The target was a DUF2384 domain-containing protein from Legionella.

Target sequence: MQTNIRSLQSIPDEVVWKSLTNLVERFDLKESEARILMGDMPRSTYTSHKAKLNRDQKERVSYLLGIYKSLRILFEDGEQARTWINRKNDLPPFKGLTPKEYMLEGGMVRLADVRKFLDFWRGY

Starting binder, a nanobody numbered sequentially along its chain: DVQLQESGGGLVQAGGSLRLSCAASGSIDSFRVTGWWRQAPGKEREFVARITRSGSIALADSVKGRFTISIDSAENTLALQMNRLKPEDTAVYYCFAIGSGEYWGQGTQVTVSS

A model of the two together, with the target as the first chain:
Amino acid sequence: MQTNIRSLQSIPDEVVWKSLTNLVERFDLKESEARILMGDMPRSTYTSHKAKLNRDQKERVSYLLGIYKSLRILFEDGEQARTWINRKNDLPPFKGLTPKEYMLEGGMVRLADVRKFLDFWRGY
Amino acid sequence: DVQLQESGGGLVQAGGSLRLSCAASGSIDSFRVTGWWRQAPGKEREFVARITRSGSIALADSVKGRFTISIDSAENTLALQMNRLKPEDTAVYYCFAIGSGEYWGQGTQVTVSS
């Protein structure tokens, strides 16, 4: 999936679902956490893995993919990259929260904040 | 296993200069990101500067034009040149790096007297 959000609407739903499934595995997310990150997705919709996805949901997956890709670039150790969202972070904007907690407490803006934090450290 | 050690802190009069150094136990060139943060008494730790392996530099607005960050590969150090120091620059300065994980030094005190 490209980092350019402008092409999101052309991506087939099945590709987005596969990406979400991989992200859930990579980040070791609980079902409840994944549904919250997808904008409070109903459980039946989530477990289907075939439901039509709206633009907001595709955008959320795009942010999560960008976060994962940034972590893989920043951290040579894949375990360090995958577990970063579960480590407490004293830096703004987290201020003691884990990045996962930070994202779970808010909407899409919080996903964008984490993406921007990582992009800043990458130098993009 | 990676250790970072700051040096070069001290007391300086306003308008003066200091050069901080950060030595790494491994190769400084192996880190994807290196940089500096600072913390004044009673305040949150704040960003100062970072440099990426590709040479991309970012500085906090409060230090732009006064501070310079660089890597000295030959000395295996990260440096922060601090010019035209102000009392508000008084803080403990921490070296920071990202490589296999996140690493922090123990900090060095910089005190700028008026």

All structures and binding changes reported here are computational predictions, not experimental observations.

## Trial 1: positions 96 and 100

Two mutations were made in the binder's CDR3: F to T at position 96 and S to G at position 100. F96 rested against target W121, while S100 only grazed target F75, E76, D77 and Q80. The pair was predicted to be deleterious, and the starting design remained the baseline. The variant could not be placed reliably on the target. Losing an aromatic contact or loosening the loop could each have been responsible.

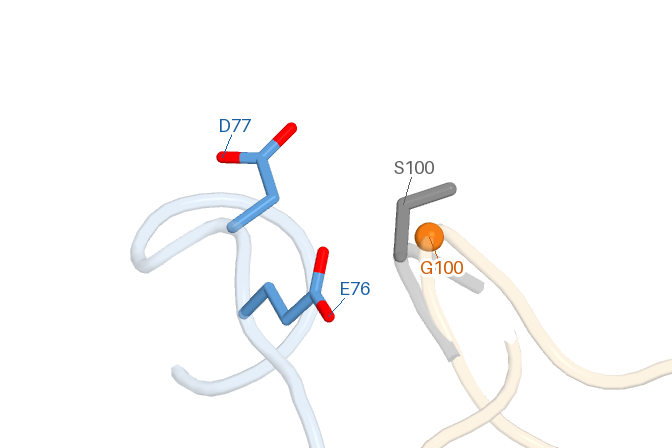
S to G at position 100 beside target E76 and D77, with the old side chain gray, the new one orange and target residues blue. Dashes in these pictures mark polar contacts in a single prediction; a bond that most other predictions lack is treated as absent in the text.

## Trial 2: position 101

The mutation was G to R at position 101 in CDR3, where the glycine had brushed target F75 and Q80. The variant ranked higher and became the baseline. R101 lay against target Q80 and R87, while binder I98 gained contact with target W121 and binder E102 lost contact with target F75. The added contact surface probably outweighed any repulsion between the two arginines.

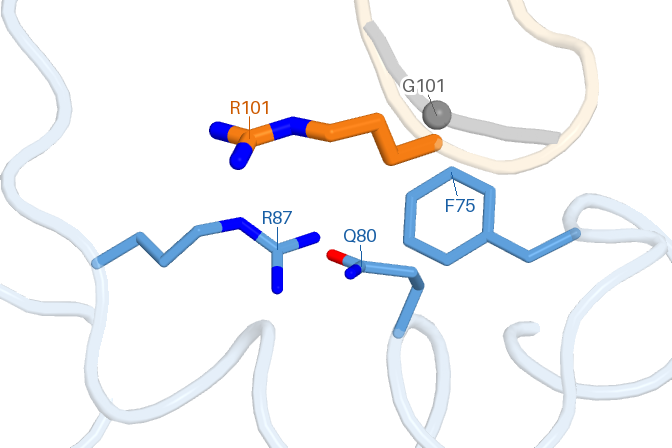
G to R at position 101, with target F75, Q80 and R87.

## Trial 3: position 101

R to Y at position 101 replaced the arginine lying along target Q80 and R87. This was predicted to be strongly deleterious, and R101 was kept. No dependable binding mode emerged, although the positive charge next to R87 was gone. A rigid ring may not have fitted where a flexible chain could.

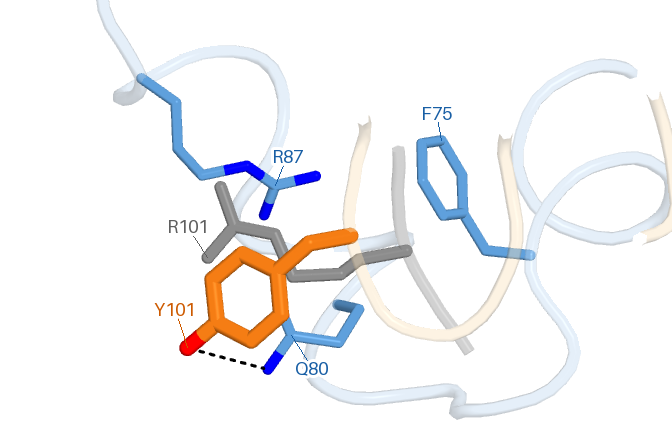
R to Y at position 101, with target F75, Q80 and R87.

## Trial 4: position 102

E to K at position 102 altered a CDR3 residue that, in the baseline, formed a salt bridge with target R87. The variant ranked far lower and was dropped. Its placement was uncertain, but the charge reversal presumably removed the bridge and crowded binder K102, binder R101 and target R87 together, all of them positive.

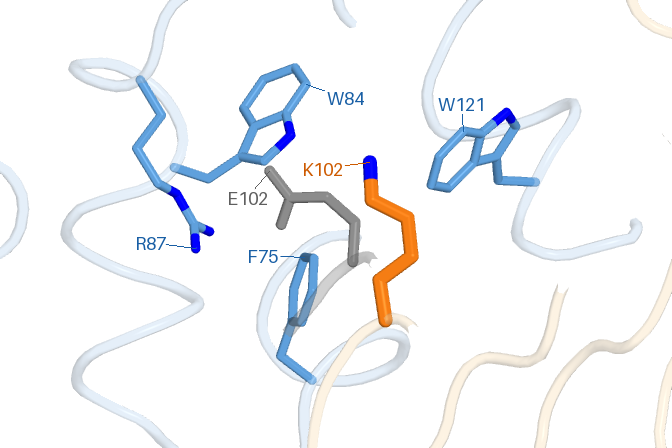
E to K at position 102, with target F75, W84, R87 and W121.

## Trial 5: positions 32 and 100

R to L at position 32 in CDR1 was combined with S to K at position 100. R32 hydrogen-bonded to the backbone of target I73 and leaned on target L74, whereas S100 made only marginal contacts. Together they were predicted to be strongly deleterious, leaving the baseline unchanged. No reliable complex was obtained. Leucine's side chain cannot hydrogen-bond, which may have mattered, but the lysine could also have contributed.

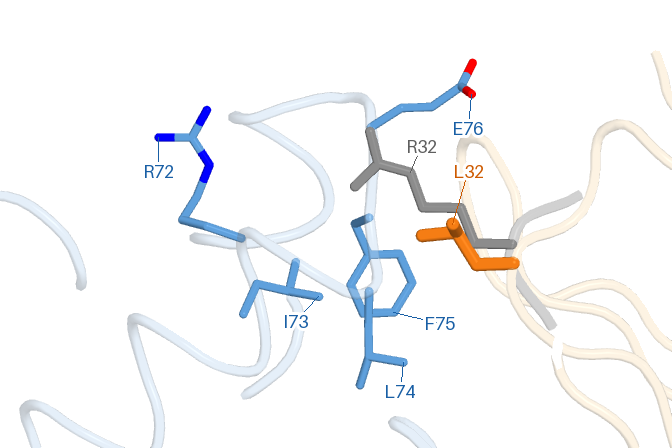
R to L at position 32, with target R72, I73, L74, F75 and E76.

## Trial 6: positions 52 and 101

This trial paired T to V at position 52 in CDR2 with R to H at position 101. T52 skimmed target R122, and R101 contacted target Q80 and R87. The variant ranked lower and was not retained. V52 lightly touched target W121, R122 and G123. H101 kept Q80 but did not reach R87, and binder E102 regained target F75. The shorter reach at position 101 was a plausible cause, though it was not separated from the valine's effect.

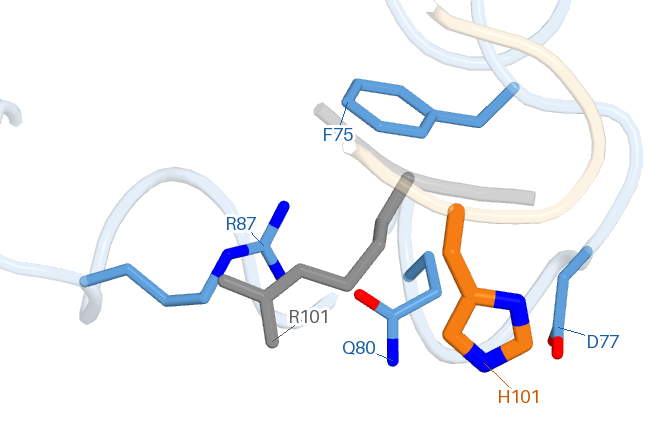
R to H at position 101, with target F75, D77, Q80 and R87.

## Trial 7: positions 32 and 100

The mutations were R to N at position 32 and S to N at position 100. R32 engaged target I73 and L74, and S100 sat at the fringe of target F75, E76, D77 and Q80. The combination was predicted to be deleterious and was set aside. N32 still contacted L74, but its hydrogen bond went to the backbone of L74 instead of I73. N100 remained peripheral. These small contact changes did not clearly explain the decline.

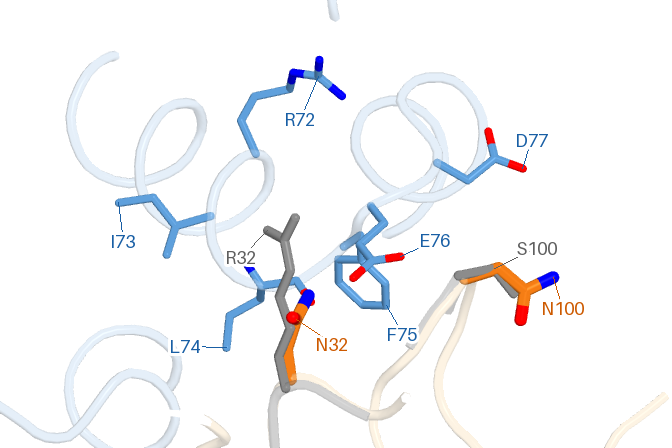
R to N at position 32 and S to N at position 100, with target R72, I73, L74, F75, E76 and D77.

## Trial 8: position 98

I to P at position 98 changed the CDR3 residue nestled against target L74, F75 and W121. The design ranked far below the baseline, so I98 stayed. No trustworthy arrangement of the two proteins was found. Proline probably filled this hydrophobic patch poorly and may also have distorted the loop.

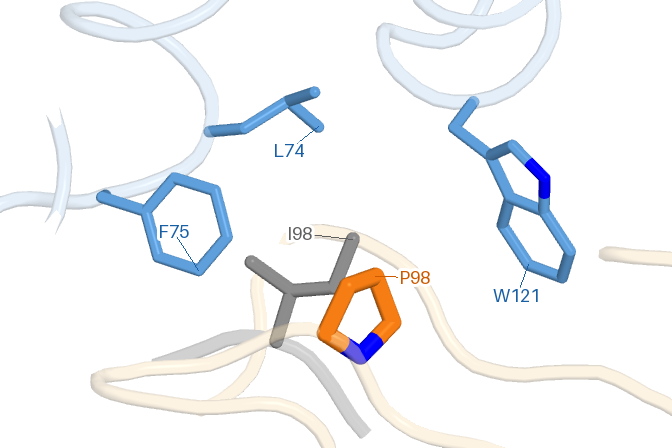
I to P at position 98, with target L74, F75 and W121.

## Trial 9: position 101

R to T at position 101 shortened the side chain that spanned target Q80 and R87. The mutation was predicted to be deleterious and was discarded. T101 touched and hydrogen-bonded to Q80, and binder E102 recovered target F75, but position 101 no longer met R87. As with histidine, this suggested that arginine's reach was worth more than relief from charge repulsion.

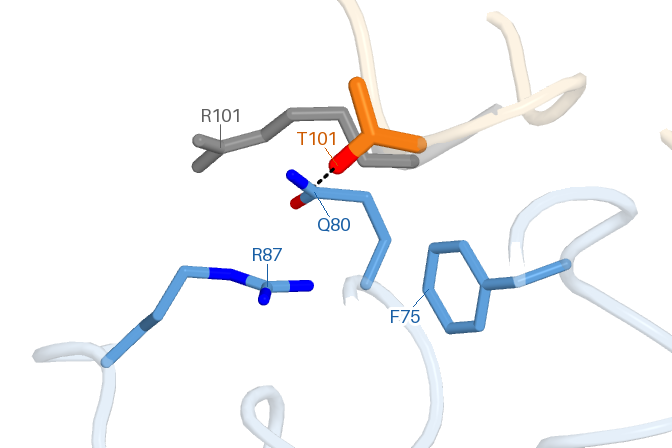
R to T at position 101, with target F75, Q80 and R87.

## Trial 10: positions 30, 98 and 100

Three mutations came together: S to A at position 30 in CDR1, I to R at position 98 and S to G at position 100. Both serines were peripheral, with S30 just reaching target E76, while I98 sat on target L74, F75 and W121. The variant ranked much lower, and none of the three was kept. Its binding mode was unresolved. A charge in the hydrophobic patch was the likeliest cause, although it was not tested alone.

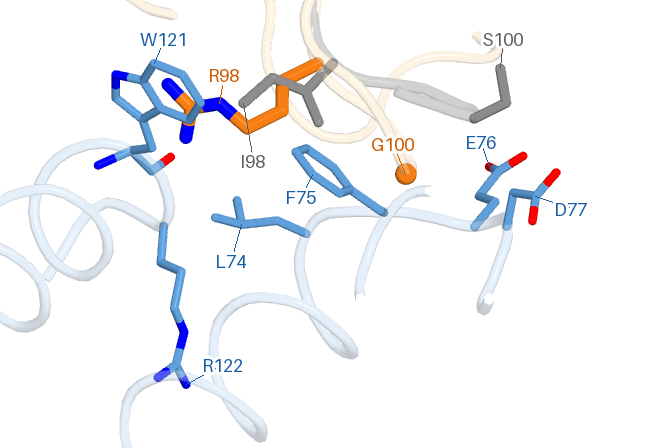
I to R at position 98 and S to G at position 100, overlaid on the baseline pose, with target L74, F75, E76, D77, W121 and R122.

## Trial 11: position 32

R to W at position 32 replaced the residue that hydrogen-bonded to the backbone of target I73 and touched target L74. A strongly deleterious effect was predicted, and the baseline stood. The variant had no reliable placement. The broad, fused indole ring may have been unable to fit here while also making a backbone hydrogen bond.

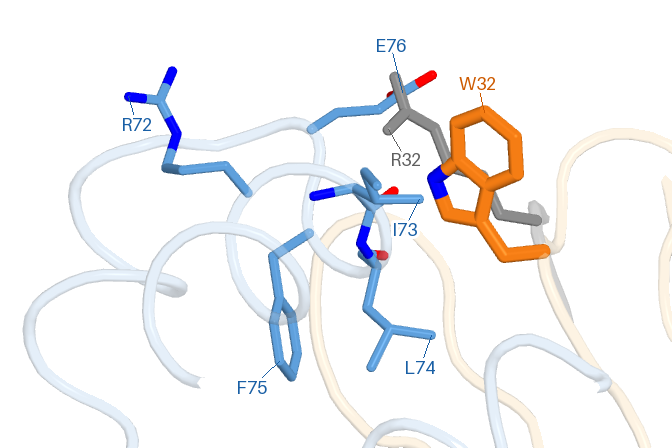
R to W at position 32, with target R72, I73, L74, F75 and E76.

## Trial 12: positions 54 and 99

S to D at position 54 in CDR2 accompanied G to Y at position 99 in CDR3. S54 had no consistent contact with the target, and G99 formed a main-chain hydrogen bond with the backbone of target E76. The pair was predicted to be beneficial, and both entered the baseline. D54 stayed clear of the target, while Y99 preserved the hydrogen bond and laid its ring against E76. That extra surface was the more likely source of the gain, although neither mutation was isolated.

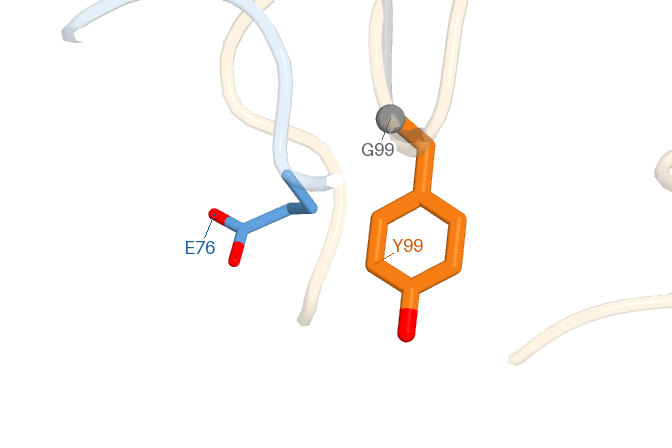
G to Y at position 99, with target E76.

## Trial 13: positions 50, 53 and 96

The mutations were R to M at position 50 and R to N at position 53, both in CDR2, and F to N at position 96. In this baseline, R50 touched target G123 and hydrogen-bonded to its backbone, R53 formed a salt bridge with target E76, and F96 grazed target W121. The variant ranked far lower and was dropped. It could not be positioned with confidence. Losing two polar anchors at once probably hurt, but the individual costs were unknown.

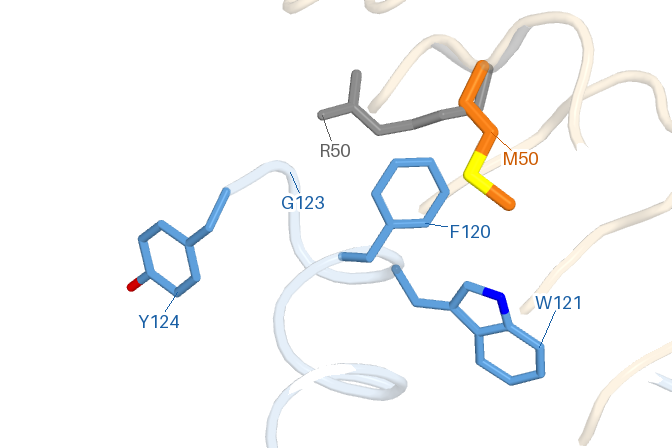
R to M at position 50, overlaid on the baseline pose, with target F120, W121, G123 and Y124.

## Trial 14: positions 32, 33 and 52

R to Y at position 32 and V to Q at position 33, both in CDR1, were combined with T to V at position 52. R32 engaged target I73 and L74, V33 lightly touched target L74 and W121, and T52 skimmed target R122 and G123. The set was predicted to be strongly beneficial and formed the new baseline.

Y32 lay against target I73, L74 and R122 and hydrogen-bonded to the backbone of R122. Q33 added a hydrogen bond to the backbone of target W121, while V52 remained marginal. Tyrosine, narrower than tryptophan and tipped with a hydroxyl, appeared to combine nonpolar contact with a well-placed polar group. The two CDR1 changes plausibly drove the gain, but none of the three was tested alone.

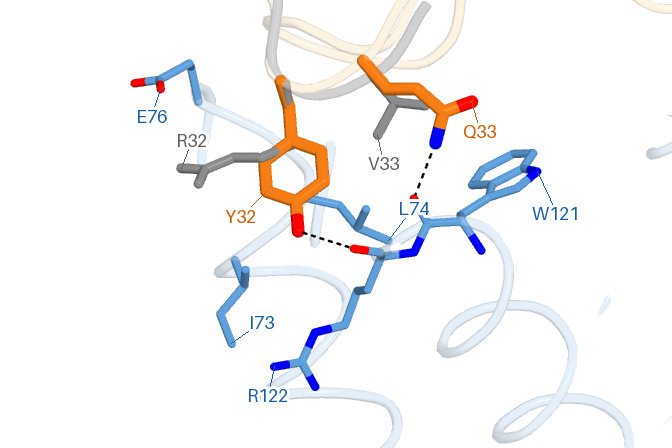
R to Y at position 32 and V to Q at position 33, with target I73, L74, E76, W121 and R122.

## Trial 15: position 98

I to A at position 98 trimmed the side chain that contacted target L74, F75 and W121. The result ranked far lower, and isoleucine was retained. No dependable complex was predicted. A lone methyl group was probably too small to bridge the three hydrophobic residues.

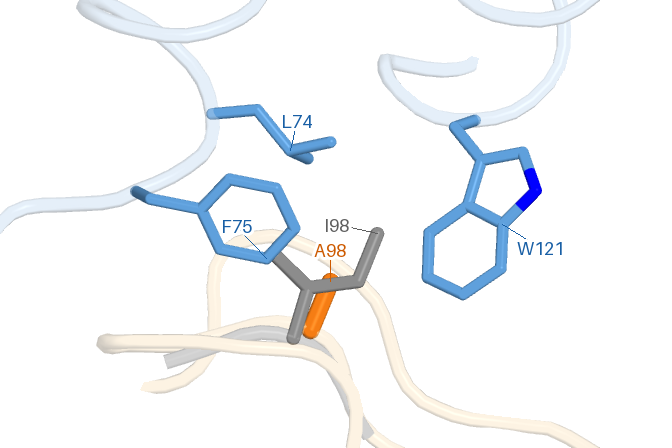
I to A at position 98, with target L74, F75 and W121.

## Trial 16: position 102

E to V at position 102 replaced a glutamate that paired with target R87 and by now also rested on target W121. The change was predicted to be strongly deleterious and was not adopted. The binding mode became uncertain. Since an uncharged residue fared badly, as lysine had, the salt bridge itself probably mattered.

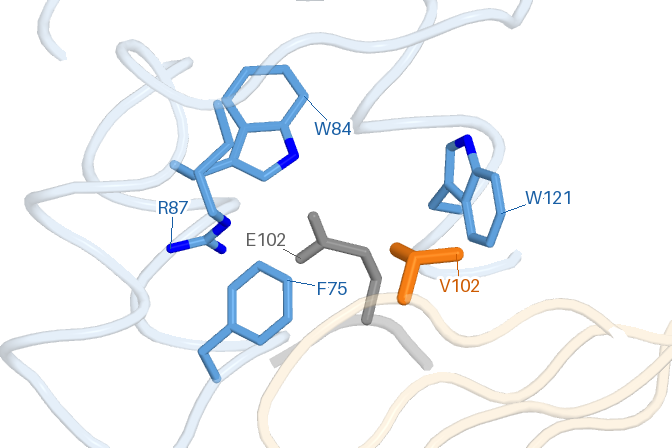
E to V at position 102, with target F75, W84, R87 and W121.

## Trial 17: positions 50 and 98

R to K at position 50 was paired with I to A at position 98. R50 hydrogen-bonded to the backbone of target G123, and I98 occupied the patch of target L74, F75 and W121. The variant fell far below the baseline in rank and was discarded. It had no reliable placement. Alanine at position 98 had been enough to do this alone, so the trial said little about lysine at position 50.

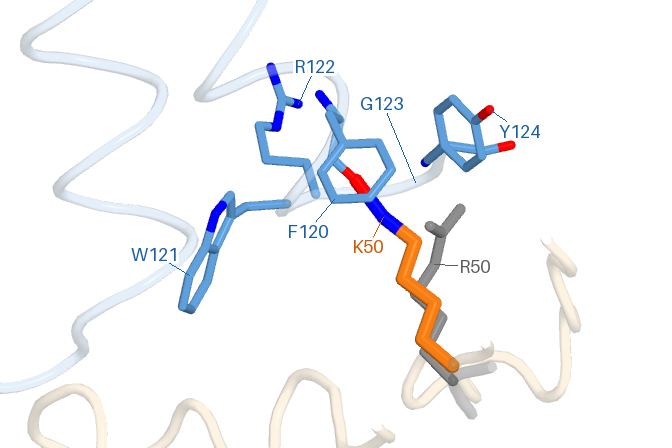
R to K at position 50, with target F120, W121, R122, G123 and Y124.

## Trial 18: positions 50, 98 and 100

The mutations were R to P at position 50, I to L at position 98 and S to T at position 100. R50 engaged target G123, I98 contacted target L74, F75 and W121, and S100 lay at the edge of the interface. They were predicted to be strongly deleterious, and the baseline was kept. No credible binding mode was found. Proline would have removed the side-chain hydrogen bond and may have disturbed the strand leading into CDR2, so the two conservative changes could not be judged.

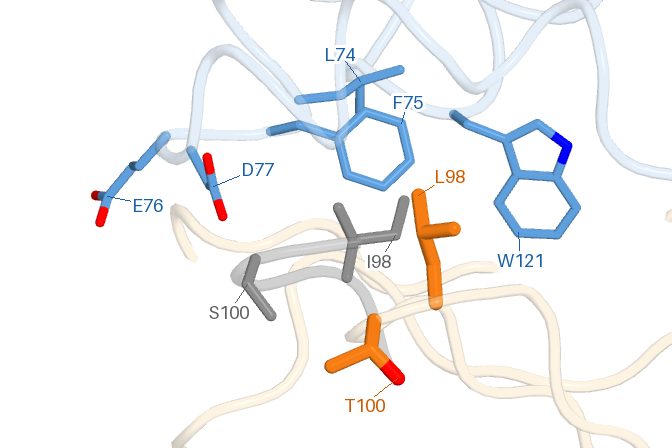
I to L at position 98 and S to T at position 100, with target L74, F75, E76, D77 and W121.

## Final design and target preferences

The best design came from trial 14 and carried Y32, Q33, V52, D54, Y99 and R101. It ranked far higher than the starting binder, and its interface was predicted with confidence.

Final sequence: DVQLQESGGGLVQAGGSLRLSCAASGSIDSFYQTGWWRQAPGKEREFVARIVRDGSIALADSVKGRFTISIDSAENTLALQMNRLKPEDTAVYYCFAIYSREYWGQGTQVTVSS

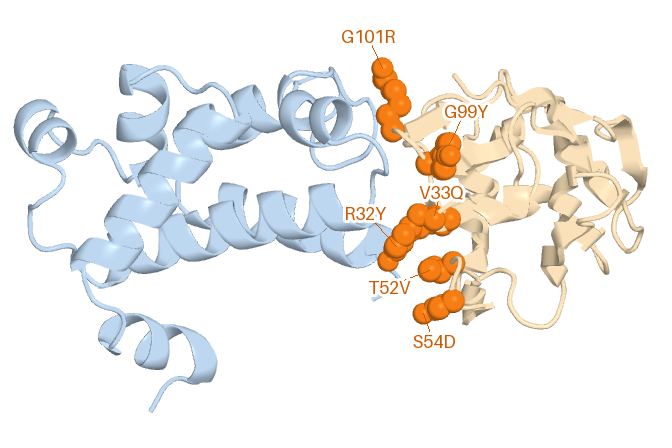
The final complex, with the target pale blue, the binder pale orange and side chains that differ from the start as orange spheres.

The predictions favored a hydrophobic side chain of isoleucine's size at binder position 98, against target L74, F75 and W121, with binder F96 also meeting W121. They favored an acid at position 102 to pair with target R87, and a long, flexible arginine at position 101 across target Q80 and R87. The target's exposed backbone offered further anchors: R122 for binder Y32, W121 for binder Q33, G123 for binder R50 and E76 for the main chain of binder Y99. Binder R53 formed a salt bridge with E76. Support for these anchors came only from combined mutations, and no substantial contact was seen for binder V52 or D54.

The binder's framework completed the interface but was never varied. Its W37, R45, F47 and W104 covered target L91 and F120, and its E44 met target P92 and K95.

The predictions disfavored alanine or proline at position 98, lysine or valine at 102, tyrosine or threonine at 101, and tryptophan at 32. Every variant that altered position 50 or 100 also ranked lower, but always alongside other mutations, so those preferences remained unresolved.